Q: The target is SAS1032, a UPF0223 family protein from Staphylococcus aureus.

Its sequence is: MEYEYPIDLDWSNEEMISVINFFNHVEKYYESGVTAGDFMGAYKRFKEIVPAKAEEKQIFNTFEKSSGYNSYKAVQDVKTHSEEQRVTAKK

The starting minibinder, 72 residues long, is: SLEALKAELAGLIREQAKYEPRKARALVQINRLQIKGTGDEEIATMMVIEFAKDFVPFYKAEAEREAKKNNQ

A model of the two together, with the target as the first chain:
């Protein structure tokens, strides 16, 4: 029914907010579309908090299990667009 | 008191739900985890209130900026 965000309580308040904000951009990508620049800005902040590739993959997998959204594919698709473009998940 | 703290947190969660229901659910999730982690509901509730006070205004401002961008 409702899904949950992958939250690490070792993060500061600002870090938790930033990670949740990134996943909100993934949600928008699948549901209504995002501006590529906004998405990549949120992703950049996420990578500052979670720089290790292995941890990123674990967190993305956790969110996909909960939500059904593939964050990795979203990032890869958005990267191919200019900052001003709106990007929505391919069908 | 714990009752007052719980009422304050519930108010913050309701305010967040007006703009971002998914983030309001995240606050409920965080509160549950902090209670388990601290073993002290009063401390956990104070920690989540402090977090929510940053969280709610930030996302209210984000939602208002998004609404302005989408108005003609």
């Amino acid at each position: 029914m409702e899904y949950e965000y992958p939250i690490d309580l070792d993060w500061s308040n600002e870090e938790m907010i930033s990670v949740i904000n990134f996943f909100n951009h993934v949600e928008k990508y699948y549901e209504s579309g995002v501006t590529a620049g906004d998405f990549m800005g949120a992703y950049k902040r996420f990578k500052e908090i979670v720089p290790a590739k292995a941890e990123e993959k674990q967190i993305f997998n956790t969110f996909e299990k909960s939500s059904g959204y593939n964050s990795y594919k979203a990032v890869q698709d958005v990267k191919t667009h200019s900052e001003e473009q709106r990007v929505t998940a391919k069908k | 008191s714990l009752e007052a703290l719980k009422a304050e947190l519930a108010g913050l969660i309701r305010e967040q739900a007006k703009y971002e229901p998914r983030k309001a659910r995240a606050l409920v999730q965080i509160n549950r985890l902090q209670i388990k982690g601290t073993g002290d509901e009063e401390i956990a509730t104070m920690m989540v209130i402090e977090f929510a006070k940053d969280f709610v205004p930030f996302y209210k401002a984000e939602a208002e900026r998004e609404a302005k961008k989408n108005n003609q």

Where do they meet?

A: The binder's second helix lies along the target's N-terminal loop, from E2 to D10, and its third follows the target helix running from N13 toward E31, reaching D38 beyond. All structures and outcomes here come from prediction, and none is measured.

Q: Could R22V give the binder a tighter hold?

A: No, the predicted hold stays similar. R22, on the second helix, hydrogen-bonds to target Y3 and forms salt bridges with E27 and E31. Valine only grazes target Y5, but new third-helix contacts may compensate. The starting design remains the baseline.

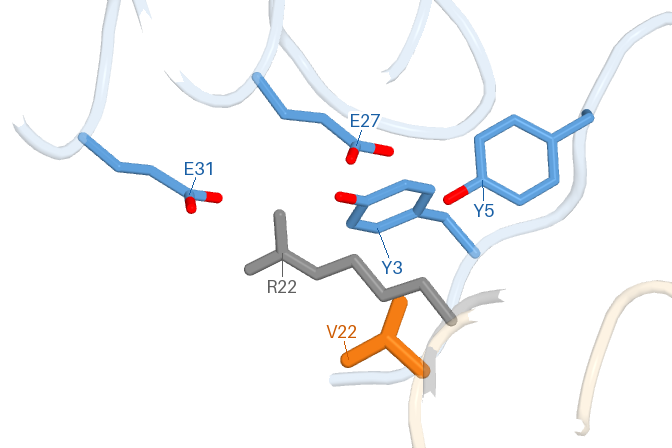
R22V near target Y3, Y5, E27 and E31, with the old side chain gray, the new orange and target residues blue. Throughout, dashed lines are the polar contacts of just the one model drawn; the discussion ignores those that don't recur across predictions.

Q: After F51N, Y59S and K69H, does the binder attach better?

A: No, it is predicted to attach less well. The original third-helix aromatics cover target N13, M16, I17 and N21, while K69 pairs with target D38. This design cannot be placed reliably, so lost packing is only a plausible explanation.

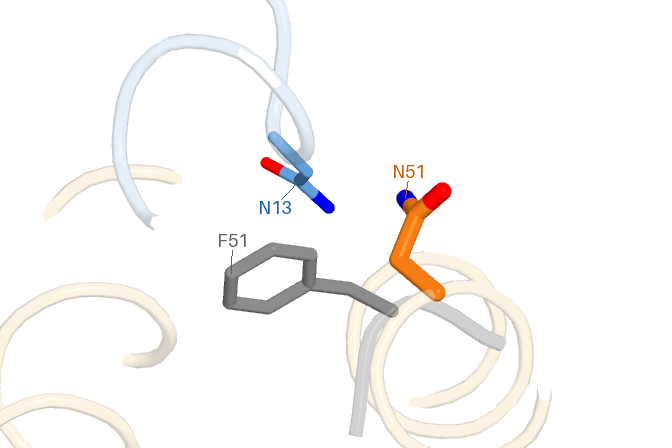
F51N near target N13, with the old binder laid onto the new pose.

Q: With K69R alone, does it hold on any differently?

A: Not really, the prediction is much the same. Arginine gives up the salt bridge to target D38, while binder E66 gains one with target K28, perhaps offsetting the loss.

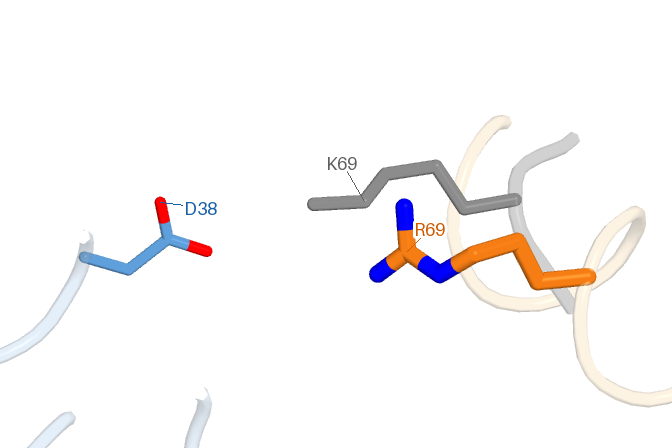
K69R with target D38.

Q: Could L33V with F55Y tighten the hold?

A: No, the modelled hold is probably looser. V33, on the second helix, touches target I7 and L9, and Y55, on the third, still meets I17. However, binder I30, Q34 and F51 each lose packing, and neither change can be singled out.

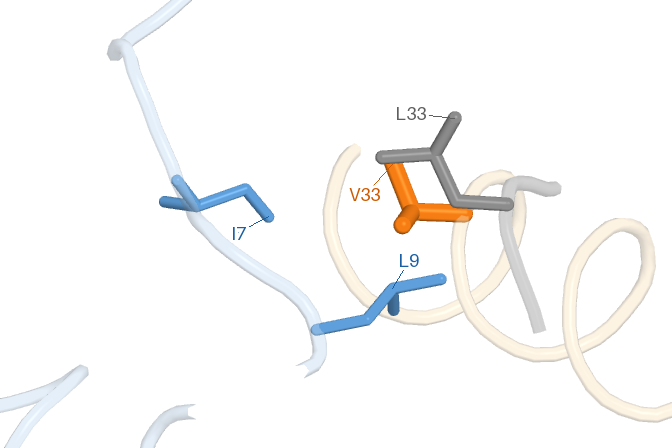
L33V near target I7 and L9.

Q: Does it attach better after E50H and F51T?

A: No, predicted attachment is about as before. Binder position 50 only brushes target N13 either way. Threonine trades packing against target M16 and I17 for a hydrogen bond to N13, suggesting that position 51 can manage without a ring.

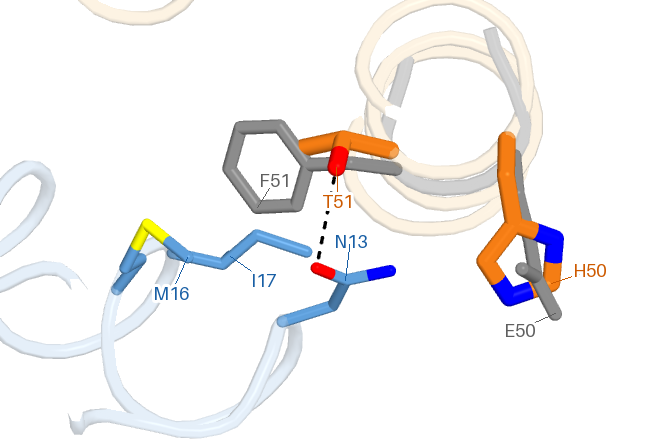
F51T and E50H near target N13, M16 and I17.

Q: If we swap in G37R, E50S and F55A, does it hold differently?

A: Yes, it is predicted to hold on far better, and this design becomes the baseline. Where glycine had no lasting contact, R37 on the second helix lies against target L9, hydrogen-bonds to its backbone and pairs with D10. S50 hydrogen-bonds to target N13, and A55 still touches I17. Adding positive charge and removing negative charge plausibly suits this acidic site, though the changes share the credit.

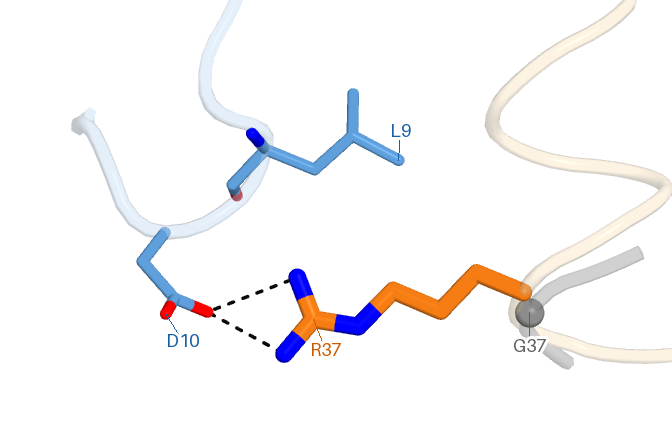
G37R near target L9 and D10.

Q: Could Q29M give a tighter hold?

A: No, the computed hold is looser. Methionine keeps this second-helix position packed against target E4, Y5 and I7, but cannot reproduce glutamine's hydrogen bond to the Y5 backbone. That bond probably matters, although binder K69 also loses its salt bridge.

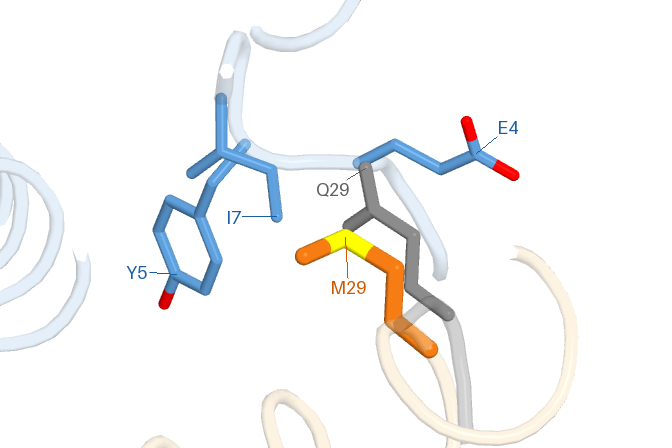
Q29M near target E4, Y5 and I7.

Q: Is attachment better with R22K and L33V?

A: No, it is predicted to be worse. Lysine keeps the links to target Y3 and E31 but loses the E27 salt bridge. Valine still meets target I7 and L9, yet binder Q29 and I30 slip off I7, so the shorter side chain may unsettle its neighbours.

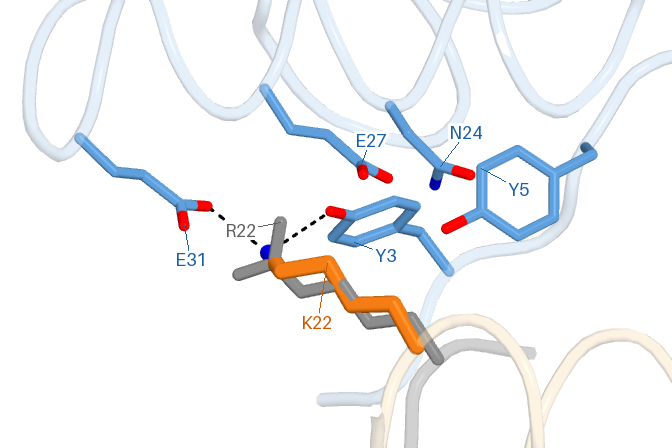
R22K near target Y3, Y5, N24, E27 and E31.

Q: Do I30Y and E66R alter the hold?

A: Yes, the predicted hold is far weaker. On the second helix, bulky Y30 leaves target I7 for L9 and M16, while binder Q34 and S50 lose contacts. On the third, R66 turns a like-charge encounter with target D38 into a salt bridge. That looks favorable, making tyrosine the likelier cause.

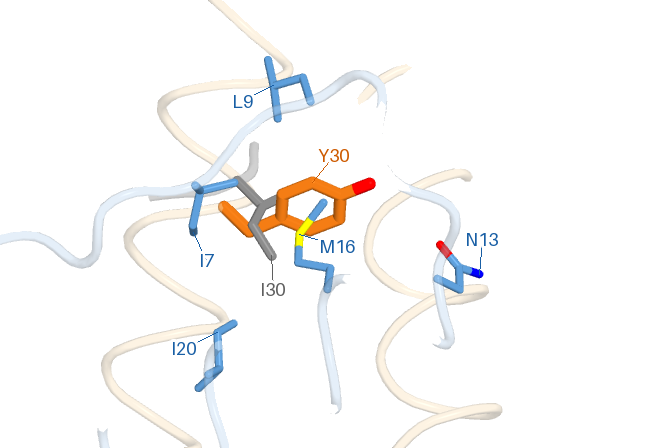
I30Y near target I7, L9, N13, M16 and I20.

Q: Could Q29K with L33V tighten the hold?

A: No, the modelled hold is far looser. Lysine turns toward target E2, abandoning the Y5 backbone bond and the packing around it, and V33 loses target I7. A new salt bridge to E2 apparently cannot replace a close fit along this loop.

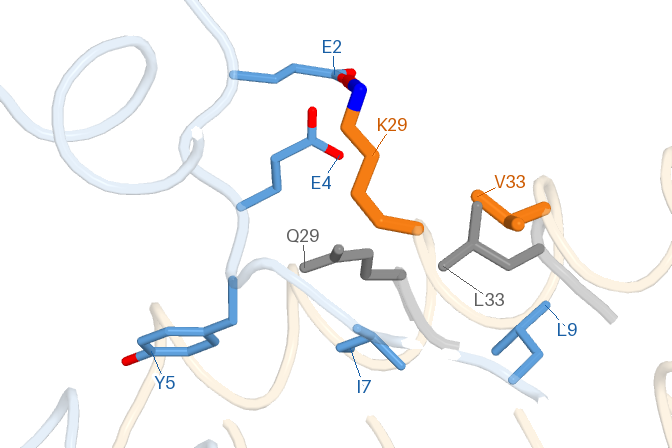
Q29K and L33V near target E2, E4, Y5, I7 and L9.

Q: After R32E and F51L, does it attach better?

A: No, predicted attachment is about as before. Reversing the charge at position 32, on the second helix, removes a salt bridge to target E4. Leucine keeps target N13 and I17 but lets go of M16.

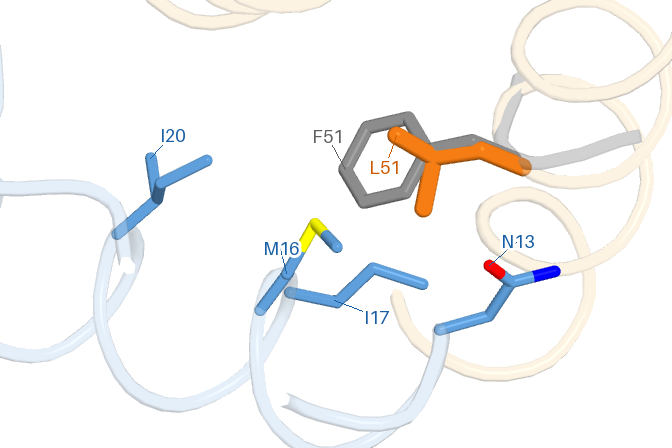
F51L near target N13, M16, I17 and I20.

Q: Does F51L alone make any difference?

A: Yes, it is predicted to hold slightly better, and it joins the baseline. Leucine again meets target N13 and I17, while binder R25 gains contacts with target Y5. The smaller side chain may fit more easily, though the local contacts do not explain the gain.

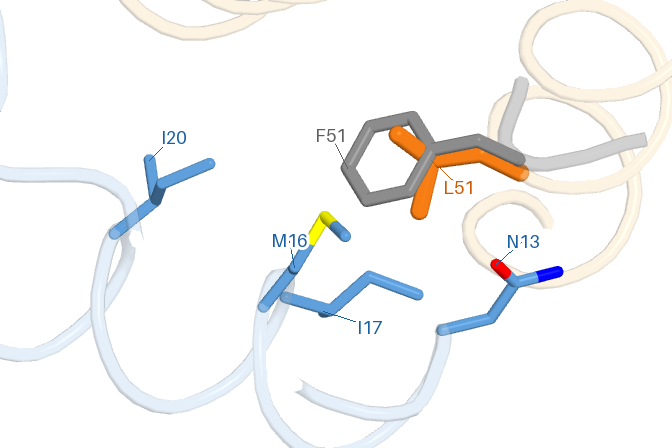
F51L alone, near target N13, M16, I17 and I20.

Q: Could R32E with K69R give a tighter hold?

A: Yes, the computed hold is tighter, and both changes enter the baseline. R32 has no stable partner by now, so replacing it breaks no direct contact. R69 keeps the bridge to target D38 and adds packing against target T35, G37 and D38, while binder E66 pairs with target K28. Neither change brings a gain in its earlier design, so the benefit seems to depend on context.

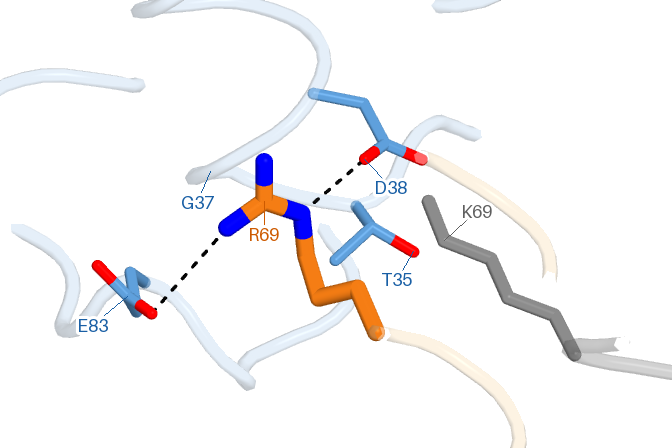
K69R with target T35, G37, D38 and E83, the old binder laid onto the new pose.

Q: Does it attach better after L33N and L51W?

A: No, it is expected to attach far less well. Polar N33 loses target I7. Tryptophan adds contact with target I20 and the N13 backbone, but binder S50 loses its hydrogen bond to N13. Poorer hydrophobic cover and crowding could both contribute.

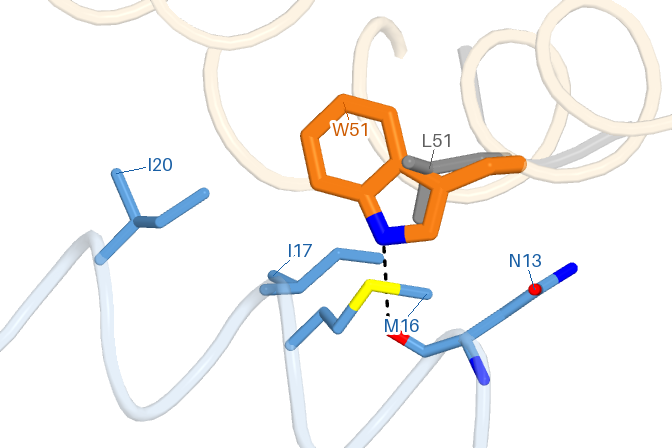
L51W near target N13, M16, I17 and I20.

Q: If we swap in K23M, does it hold differently?

A: Yes, it is predicted to hold on better, making this the baseline. This second-helix position exchanges a hydrogen bond to target N24 for packing against I20, and binder E20 gains a salt bridge to target K28. Methionine probably suits that hydrophobic patch better than a charged lysine.

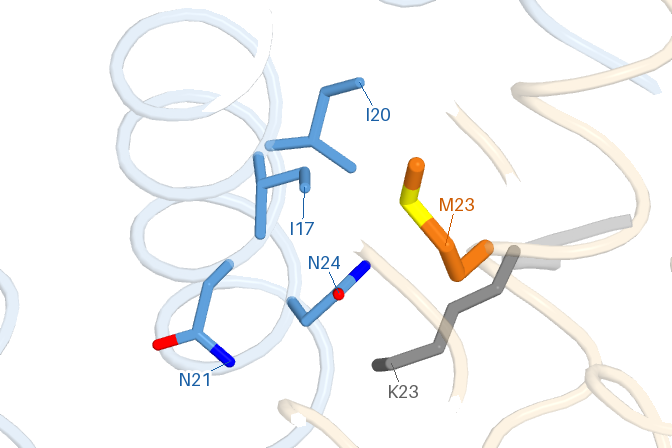
K23M near target I17, I20, N21 and N24.

Q: Could Q34Y and Y59F tighten the hold?

A: No, the modelled hold stays similar. Y34, on the second helix, rests against target L9 as glutamine does. F59 gives up hydrogen bonds to target N21 and N24 but gains packing on I17, perhaps an even trade.

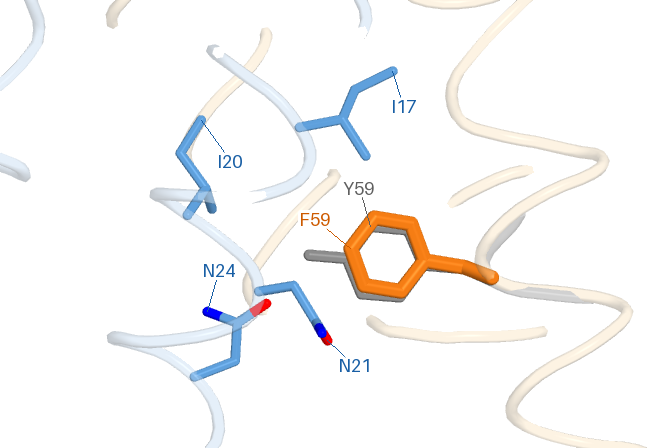
Y59F near target I17, I20, N21 and N24.

Q: Is attachment better after Q34R?

A: No, it is predicted to be about as before. Arginine keeps the packing on target L9 and adds a hydrogen bond to its backbone, but binder R22 and L51 lose contacts elsewhere.

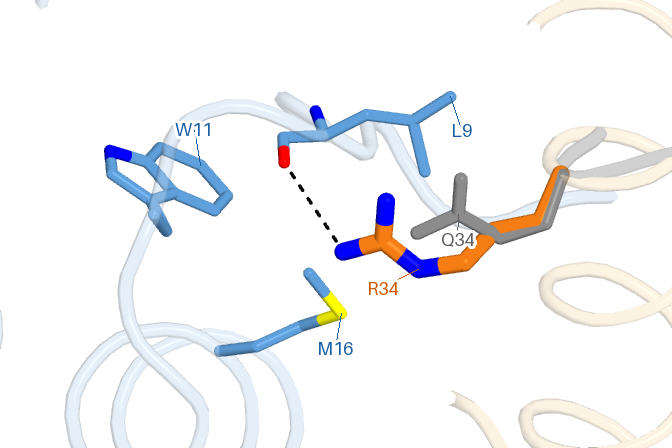
Q34R near target L9, W11 and M16.

Q: With D40S and K68A, does it hold any differently?

A: Not really, the computed hold is similar. Binder position 40 sits in a loop and 68 on the third helix, and neither engages the target steadily before or after.

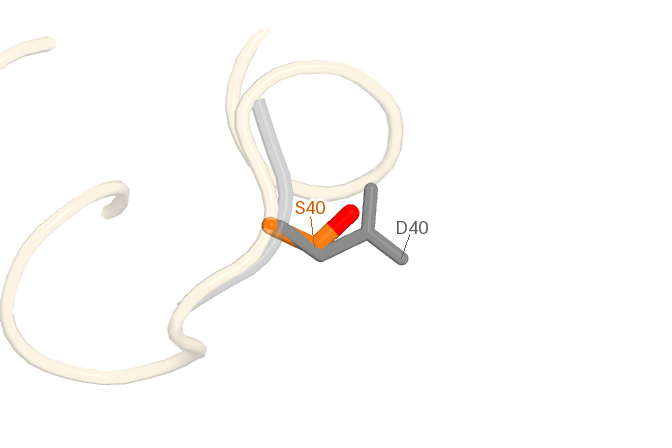
D40S, with no target residue close enough to draw.

Q: Which design ranks best overall?

A: The one carrying K23M, R32E, G37R, E50S, F51L, F55A and K69R. It is predicted to bind far better than the start, with a confidently modelled interface.

Its sequence is: SLEALKAELAGLIREQAKYEPRMARALVQINELQIKRTGDEEIATMMVISLAKDAVPFYKAEAEREAKRNNQ

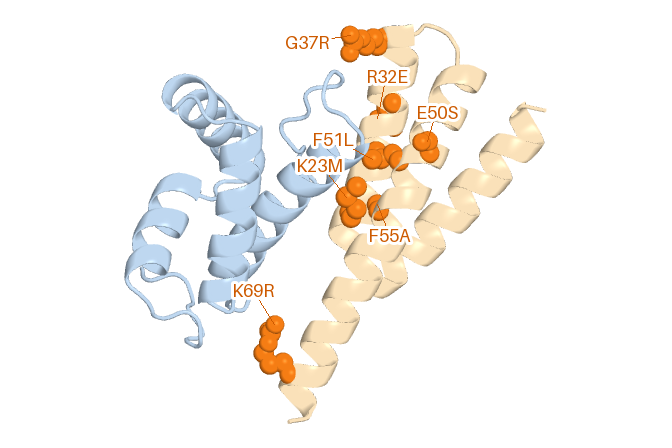
The whole final complex, target pale blue and binder pale orange, with side chains that differ from the start as orange spheres.

Q: What does this target want from a binder?

A: Along the target's loop, the predictions favor glutamine at binder position 29 for the Y5 backbone, with isoleucine at 30 and leucine at 33 covering target I7 and L9. The largest gain comes with arginine at 37, reaching target D10, together with small residues at 50 and 55.

Along the target's helix, they favor methionine at binder position 23 against target I20 and, slightly, leucine at 51. Binder aromatics at 58 and 59 cover target I17 and N21. Arginine at 69, facing target D38, is favored in combination with R32E. Binder positions 34, 40 and 68 appear tolerant.

The predictions argue against methionine or lysine at 29. They also disfavor designs with valine or asparagine at 33, tyrosine at 30 or tryptophan at 51, although those changes never appear alone. Extra salt bridges do not seem to rescue a disturbed fit along the target's loop.